Q: The target is a cyclic nucleotide-binding domain-containing protein from Alphaproteobacteria.

Target sequence: MMNAIDMSVFARSAGTNVTFPAGATIFRQDDLPDNMYVVQSGTIEMIINGKVVDLCGPKEAFGFLSVIDGEPRTATARAREASEVSVIDPQRFRFMVSEIPHFAEYIMSAMAHRIRGMKEAI

Starting antibody Fv: VH: EVQLVQSGAEVKKPGSSVKVSCKASGGTFSRSAVSWVRQAPGQGLEWMGAIYIFLGFANYAQKFQGRVTITADESTSTAYMELSSLRSEDTAVYYCARSLRLSWNIAYWGQGTLVTVSS VL: NFMLTQPHSVSESPGKTVTISCTRSSGKSGPPSFQWYQQRPGSAPTTVIYEDDKRLSGVPDRFSGSIDSSSNSASLTISGLKTEDEADYYCQSEDISTALAVFGGGTKLTVL

Predicted complex (target, then binder):
């Protein structure tokens, strides 16, 4: 079984790096679509209807669903601790999915992680 | 047809810098990566770094980090490699090379640019 | 970080088949691919094989590439050797997570 694809180093170079203090909100549930993110350090909470349903740590992606389908954010993303993320805008995201084969696999792995996190919150 | 044409040979003194150009024709320049590879006399190929043009970033081999800068100008379809603090062991032929479909697969090579560093 | 190891030289007679090996040291991310380049004396390299076993357009089908996952290696096979095949051959692979490429040390093919 192969290890999960790690695209975080690539994302740091291809995106814009931003820090968030503990408790900071990155985006809210039902916000209009915007960027996707990759965690470089710290921990991001994914919150649906006030309940933490998943955690994203280093090397993990979040916020890509609304970039993919154009629908409002399905969750609130909040920094549990001081965190650094790489920000990837929709144009760069679409380019990377189409032109970097392992990036698509990385995103599919992130989706699988999200699904498992939601299942555990039931 | 993809072609890569590099600037001409240069003779440089130690401690100076050199900037080699690589003009691309054919294919879509903005959607490609351009690598730079050097070859010292009698030696093998050594990868220096690459630029992903659309994404606007470059990566460098550890050995060259801090001395090499790779850039591109989309309006002229030209990539550049600048190597600073030149030493005699930097004497080499410098090649630009262009990848297929932005994977790390080099498909097309420039003709090479000889850079001679002598005192 | 990884290294690619090739034999320093190989030789074979015209009309015969030669295989050049390339062994990768341990890697830490995803399944990388192997590429092969030919460099005749005094000339720039040209691409022969990309993505393990695909020939670049214009490369004769007597050149073939293969991989062996169990030994973490690749091979370039040249059948029906011709005197113009005398050249240096380089394998190359990549570390996807760092976007870095690595070349082998090269193999000098002599056709006697």
């Amino acid at each position: 079984m192969m290890n999960a694809i790690d695209m975080s180093v690539f994302a740091r170079s291809a995106g814009t790096n931003v820090t968030f203090p503990a408790g900071a909100t990155i985006f809210r549930q039902d916000d209009l679509p915007d960027n996707m993110y990759v965690v470089q350090s710290g921990t991001i909470e994914m919150i649906i209807n006030g309940k933490v349903v998943d955690l994203c740590g280093p090397k993990e992606a979040f916020g890509f669903l609304s970039v993919i389908d154009g629908e409002p954010r399905t969750a609130t993303a909040r920094a549990r601790e001081a965190s650094e993320v790489s920000v990837i805008d929709p144009q760069r995201f679409r380019f990377m999915v189409s032109e970097i084969p392992h990036f698509a696999e990385y995103i599919m792995s992130a989706m699988a992680h999200r699904i498992r996190g939601m299942k555990e919150a039931i | 047809e993809v072609q890569l044409v590099q600037s001409g040979a240069e003779v440089k003194k130690p401690g100076s810098s050199v900037k080699v150009s690589c003009k691309a024709s054919g294919g879509t320049f903005s959607r490609s990566a351009v690598s730079w590879v050097r070859q010292a006399p009698g030696q093998g190929l050594e990868w220096m770094g690459a630029i992903y043009i659309f994404l606007g970033f470059a990566n460098y081999a550890q050995k060259f980090q801090g001395r090499v800068t790779i850039t591109a100008d989309e309006s002229t379809s030209t990539a550049y490699m600048e190597l600073s603090s030149l030493r005699s062991e930097d004497t080499a032929v410098y090649y630009c090379a262009r990848s297929l479909r932005l994977s790390w697969n080099i498909a097309y090579w420039g003709q090479g640019t000889l850079v001679t560093v002598s005192s | 970080n990884f290294m690619l190891t090739q034999p320093h030289s190989v030789s074979e007679s015209p009309g015969k088949t030669v295989t050049i090996s390339c062994t990768r040291s341990s890697g830490k991310s995803g399944p990388p691919s192997f590429q092969w380049y030919q460099q005749r004396p005094g000339s720039a390299p040209t691409t022969v094989i990309y993505e393990d076993d695909k020939r670049l357009s214009g490369v004769p089908d007597r050149f073939s590439g293969s991989i062996d996952s169990s030994s973490n290696s690749a091979s370039l096979t040249i059948s029906g050797l011709k005197t113009e095949d005398e050249a240096d051959y380089y394998c190359q692979s990549e570390d996807i997570s760092t976007a870095l490429a690595v070349f082998g040390g090269g193999t000098k093919l002599t056709v006697l």

A: All structures here are model-generated, and the effects on binding are predicted from them, not measured.

Q: Numbering each chain sequentially, what does heavy-chain F54T do?

A: Predicted affinity falls. This CDR-H2 swap trades an aromatic ring for a small polar side chain, which may cost hydrophobic surface. Neither the starting design nor the mutant can be placed reliably on the target, so no contact confirms that.

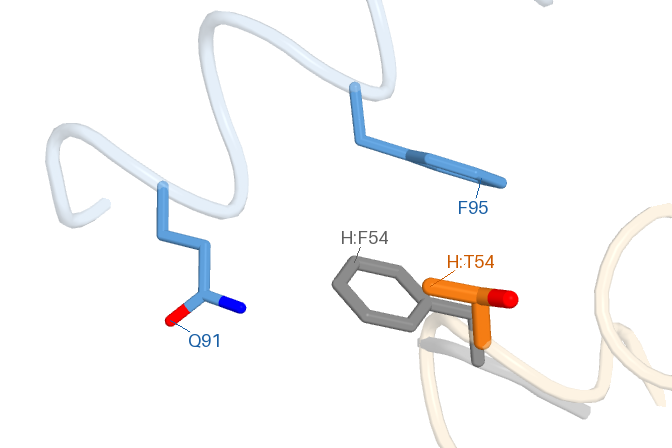
Heavy-chain F54T beside target Q91 and F95, with the old side chain gray, the new one orange and target residues blue. Dashes in these pictures mark polar contacts in a single prediction; the discussion ignores those that don't recur across predictions.

Q: What about heavy-chain R101Q + light-chain S97D + A99V?

A: Against the starting design, still the current lead, predicted affinity falls. CDR-H3 loses a positive charge, while CDR-L3 gains a negative one and a branched side chain. The binding geometry stays uncertain, and no swap can be singled out.

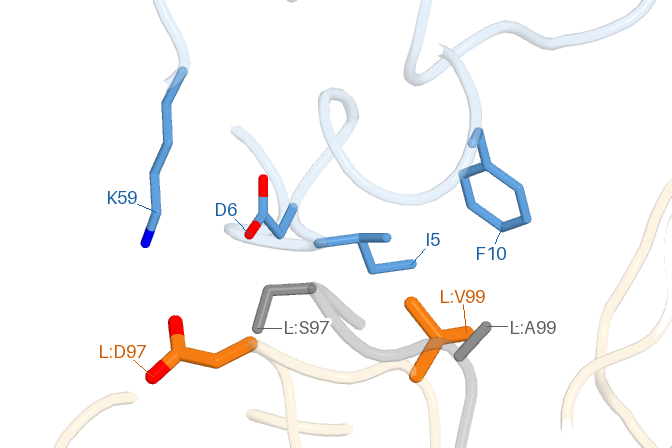
Light-chain S97D + A99V in an overlay with target I5, D6, F10 and K59.

Q: And heavy-chain F57S?

A: Predicted affinity drops. Serine removes another CDR-H2 ring, so lost nonpolar surface is again a possible cause, though there are no dependable contacts to check.

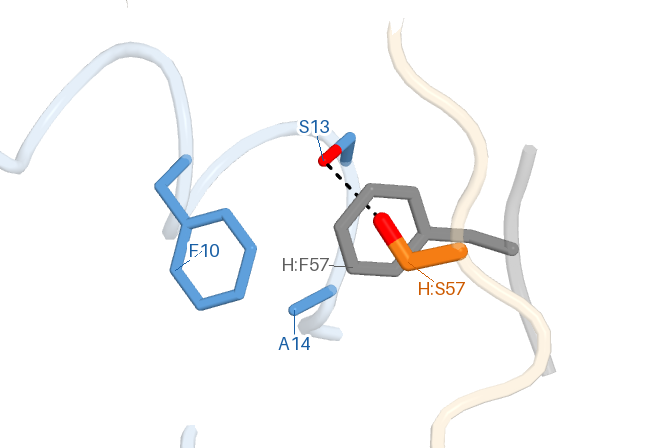
Heavy-chain F57S with target F10, S13 and A14.

Q: How does heavy-chain L55Y fare?

A: It lowers predicted affinity. Tyrosine is bulkier and more polar than leucine and may fit this CDR-H2 position less well, but how either version sits on the target is unresolved.

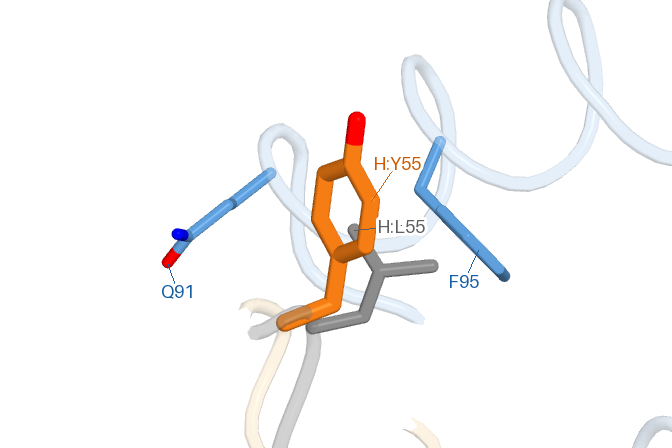
An overlay of heavy-chain L55Y near target Q91 and F95.

Q: What happens with heavy-chain L55F + L102R + light-chain I96H?

A: Predicted affinity falls. Aliphatic side chains give way to a ring in CDR-H2, a charge in CDR-H3 and a polar ring in CDR-L3. Their effects cannot be separated, and the modelled complex is too uncertain to explain the result.

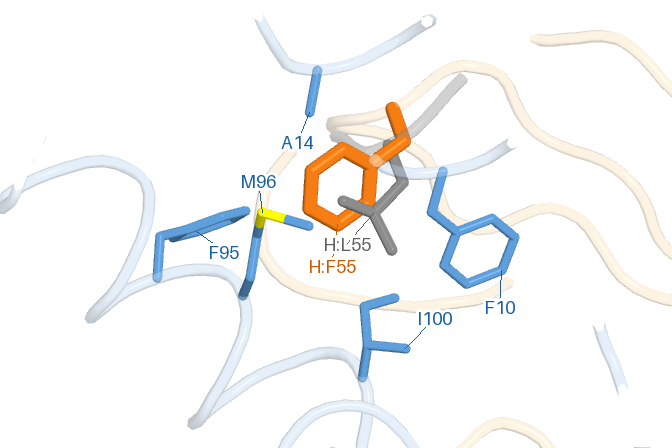
Heavy-chain L55F in an overlay with target F10, A14, F95, M96 and I100.

Q: And heavy-chain R101H alone?

A: Here too, predicted affinity declines. Histidine shortens this CDR-H3 side chain and largely removes its charge. Either could matter, but no trustworthy placement shows which.

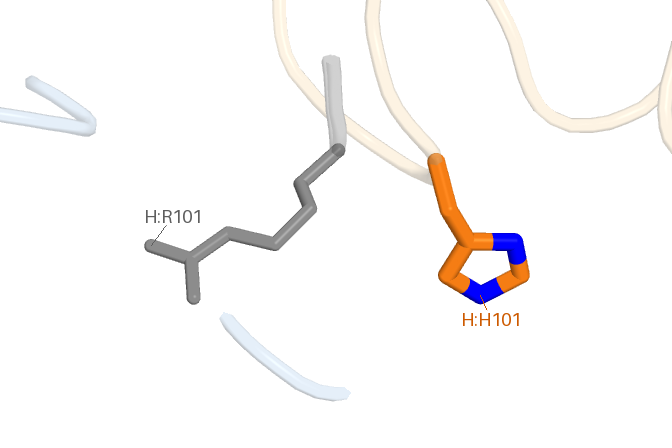
An overlay of heavy-chain R101H, with no target residue near enough to draw.

Q: What comes of heavy-chain R31L + L102E + light-chain P31E?

A: Predicted affinity falls, leaving the starting design as the current lead. These swaps in CDR-H1, CDR-H3 and CDR-L1 make the binding surface more negative. Without reliable contacts, the cause remains open.

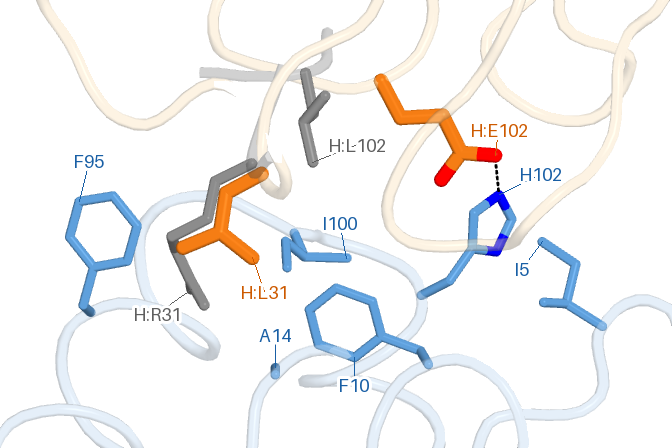
Heavy-chain R31L + L102E in an overlay with target I5, F10, A14, F95, I100 and H102.

Q: What does light-chain A99Q do?

A: Predicted affinity rises, and this mutant becomes the current lead. With alanine at this CDR-L3 position, the antibody has no settled placement. With glutamine it does, and the new side chain rests against target F10 and hydrogen-bonds to target H102. Its longer reach and terminal amide plausibly help fix the loop in place.

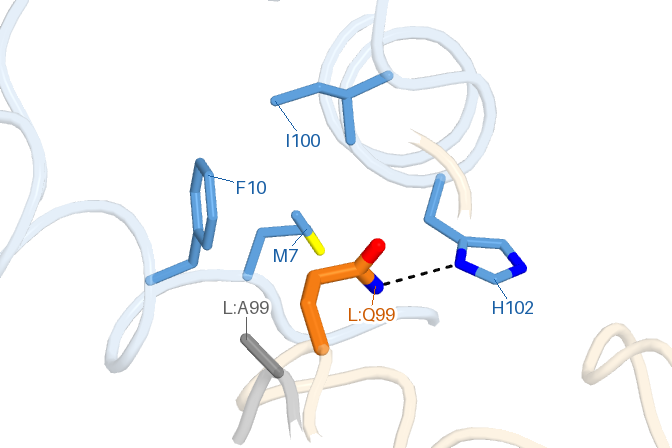
Light-chain A99Q with target M7, F10, I100 and H102.

Q: On that background, what about heavy-chain L102D?

A: Predicted affinity falls sharply. In the current lead, this CDR-H3 leucine lies against target F95, E99 and I100, and its backbone hydrogen-bonds to that of E99. The mutant has no reliable placement. A negative charge probably sits badly beside a glutamate and hydrophobic side chains.

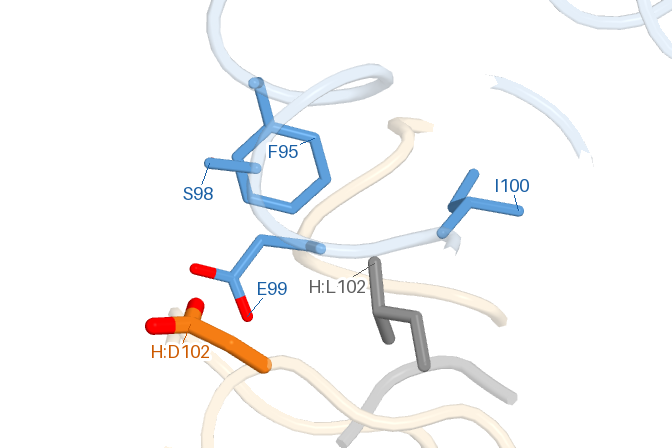
An overlay of heavy-chain L102D near target F95, S98, E99 and I100.

Q: And heavy-chain L102Y + S103F + light-chain S29R?

A: There is a large fall in predicted affinity. Heavy-chain L102 has the contacts just described, heavy-chain S103 grazes target E99 and P101, and light-chain S29 in CDR-L1 just reaches target N3. Adjacent rings might crowd CDR-H3, but the mutant's geometry is uncertain and the arginine could also contribute.

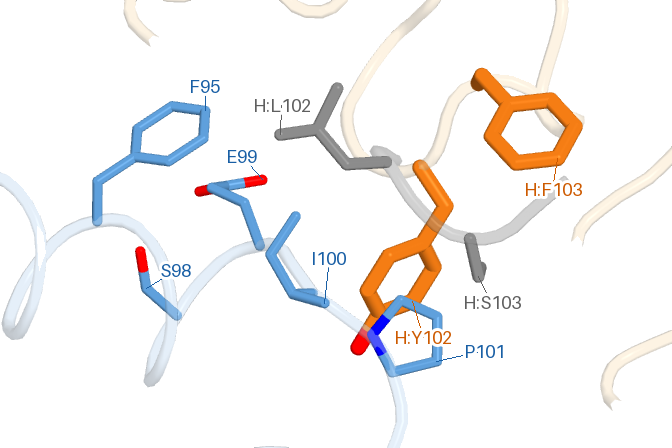
Heavy-chain L102Y + S103F with target F95, S98, E99, I100 and P101.

Q: How about heavy-chain F54L + F57L + R101E?

A: Predicted affinity drops steeply. Before the swaps, heavy-chain F54 leans on target Q91 and F95, heavy-chain F57 covers target F10, S13 and A14, and heavy-chain R101 hydrogen-bonds to the backbone of target S98. Afterward, no contacts can be trusted. Leucines may cover these helical surfaces less well, and a glutamate side chain cannot donate hydrogen bonds as arginine does.

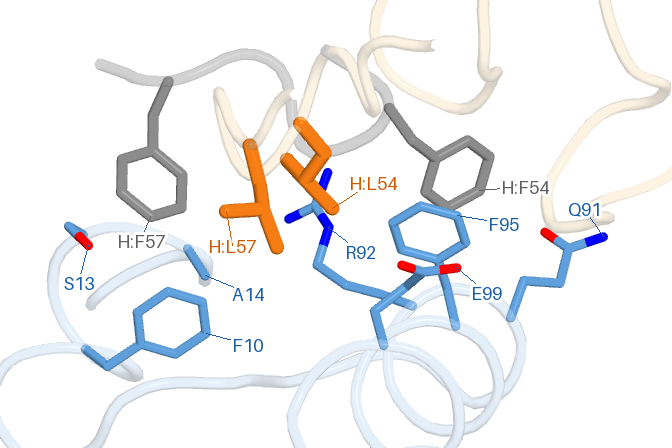
Heavy-chain F54L + F57L with target F10, S13, A14, Q91, R92, F95 and E99.

Q: What follows from heavy-chain Y52L + light-chain S29L + S97R?

A: Predicted affinity falls a long way. Heavy-chain Y52 in CDR-H2 presses on target F10 in the current lead, while light-chain S29 brushes target N3 and light-chain S97 skims target D6, M7, V9 and F10. The mutant loses its clear placement, perhaps because the aromatic pairing is gone or because arginine lacks room.

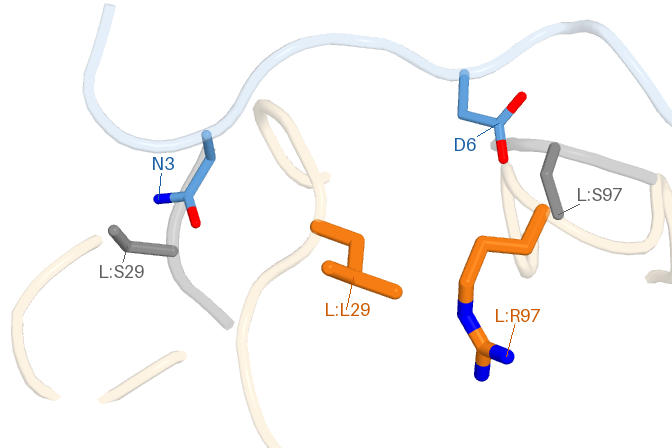
Light-chain S97R + S29L in an overlay with target N3 and D6.

Q: And heavy-chain F54Y + F57Y + N59S?

A: Predicted affinity is far lower. The rings that meet target F95 and F10 each gain a hydroxyl, and heavy-chain N59, a CDR-H2 residue in light contact with target F10 and S13, is shortened. Burying unpaired hydroxyls could be costly, but no swap is isolated and the new contacts are unclear.

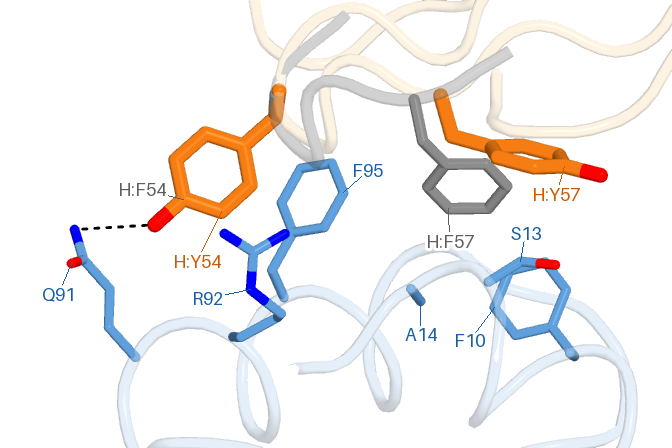
Heavy-chain F54Y + F57Y with target F10, S13, A14, Q91, R92 and F95.

Q: What does heavy-chain F54H do by itself?

A: Predicted affinity falls heavily. Phenylalanine's packing against target Q91 and F95 gives way to an ill-defined complex. Since histidine keeps a ring but is smaller and more polar, the position seems to prefer a large, fully nonpolar ring. That also fits the mutants carrying threonine, leucine or tyrosine here.

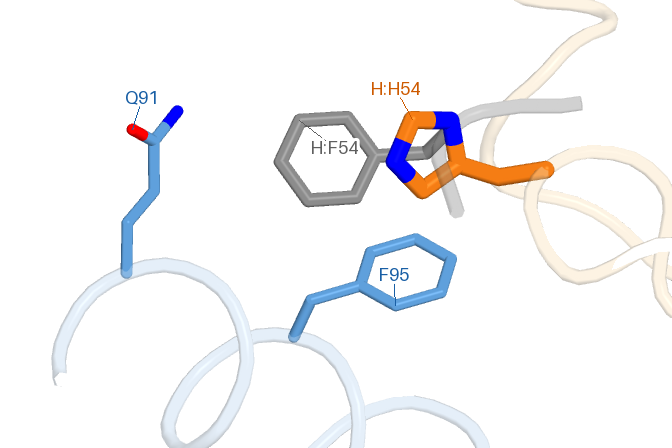
Heavy-chain F54H beside target Q91 and F95.

Q: What about heavy-chain R31K + Y52I + light-chain P31F?

A: Predicted affinity takes a large fall. In the current lead, heavy-chain R31 lies along target F95 and E99 and forms a salt bridge with E99. Heavy-chain Y52 meets target F10, and light-chain P31 only grazes target H102 and E105. Lysine keeps the charge but lacks arginine's flat head group, and isoleucine removes a ring. With the mutant's placement in doubt, any of the swaps could be responsible.

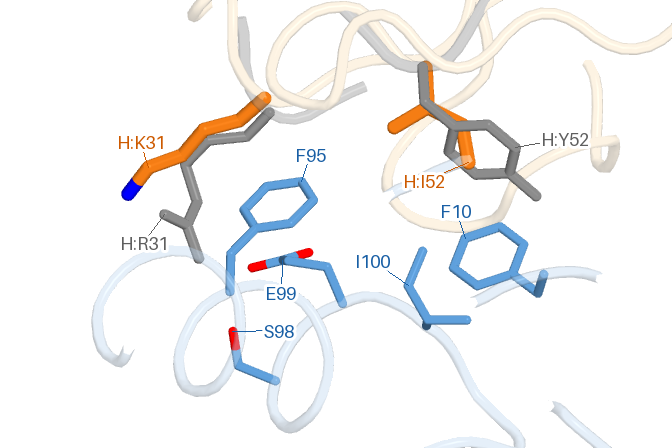
Heavy-chain R31K + Y52I with target F10, F95, S98, E99 and I100.

Q: And heavy-chain L102G + light-chain S29N + I96Y?

A: Predicted affinity rises, so all three swaps join light-chain A99Q in the current lead. Where light-chain I96 packs only against target H102, tyrosine also reaches target I5 and M7. Heavy-chain G102 gives up leucine's packing but keeps the backbone hydrogen bond to target E99, and light-chain N29 loses serine's faint contact with target N3. Elsewhere, heavy-chain Y52 gains contact with target I100, and heavy-chain W104 with target P101.

The broader ring may cover more hydrophobic surface, and glycine may let CDR-H3 settle in a way that charged or aromatic replacements do not. Neither can take the credit alone.

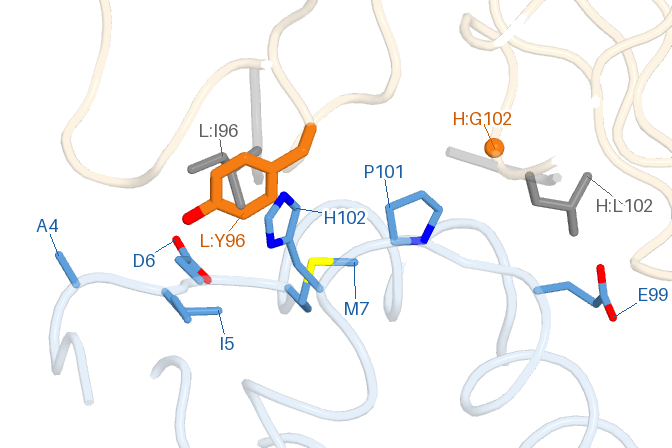
Light-chain I96Y + heavy-chain L102G with target A4, I5, D6, M7, E99, P101 and H102.

Q: How does light-chain P31Y + P32N + D52N fare?

A: Predicted affinity rises, making this the current lead. Light-chain P31 by now rests on target H102. Tyrosine spreads across target M2, I5, H102 and E105, adding a backbone hydrogen bond to H102 and a side-chain one to E105. A ring with a polar tip plausibly suits this mixed patch. Light-chain Y96 also gains a hydrogen bond to the backbone of target D6.

Light-chain positions 32 in CDR-L1 and 52 in CDR-L2 make no lasting target contact before or after, though their swaps could act through loop shape or charge.

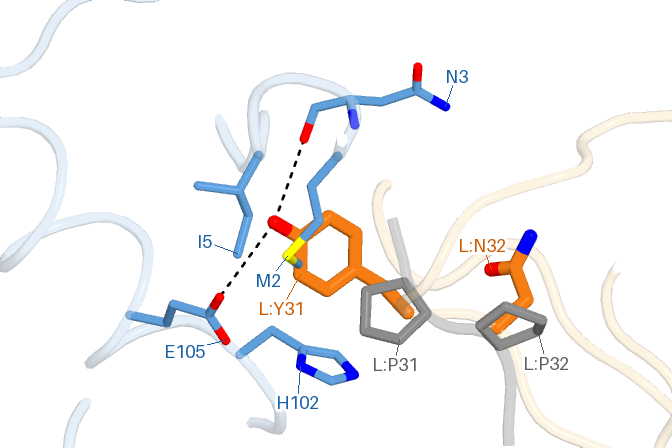
Light-chain P31Y + P32N with target M2, N3, I5, H102 and E105.

Q: Which design is best overall?

A: That last mutant, which carries heavy-chain L102G + light-chain S29N + P31Y + P32N + D52N + I96Y + A99Q. Its predicted affinity is far above the starting design's, and its interface is modelled with moderate confidence.

Final sequence: VH: EVQLVQSGAEVKKPGSSVKVSCKASGGTFSRSAVSWVRQAPGQGLEWMGAIYIFLGFANYAQKFQGRVTITADESTSTAYMELSSLRSEDTAVYYCARSLRGSWNIAYWGQGTLVTVSS VL: NFMLTQPHSVSESPGKTVTISCTRSSGKNGYNSFQWYQQRPGSAPTTVIYENDKRLSGVPDRFSGSIDSSSNSASLTISGLKTEDEADYYCQSEDYSTQLAVFGGGTKLTVL

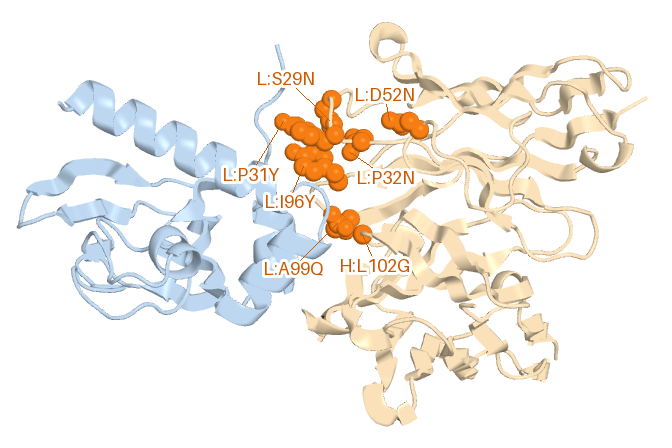
The whole final complex, with the target pale blue, the antibody pale orange and side chains that differ from the start as orange spheres.

Q: What does this target want from a binder?

A: The predictions favor hydrophobic cover for the helical surfaces around target F10 and F95, supplied by heavy-chain Y52, F54, L55 and F57, with heavy-chain R31 pairing with target E99. Heavy-chain R101 and W104 lie against target P101, while heavy-chain position 102 can do without a side chain.

They also favor glutamine at light-chain 99, beside target F10, the only gain traced to a single swap. Tyrosines at light-chain 31 and 96 combine packing with hydrogen bonds around the target's N-terminal loop and H102, although each arrives with other swaps.

The predictions argue against smaller or more polar replacements for the CDR-H2 phenylalanines, tyrosine at heavy-chain 55, losing arginine at heavy-chain 101, and an acidic residue at heavy-chain 102.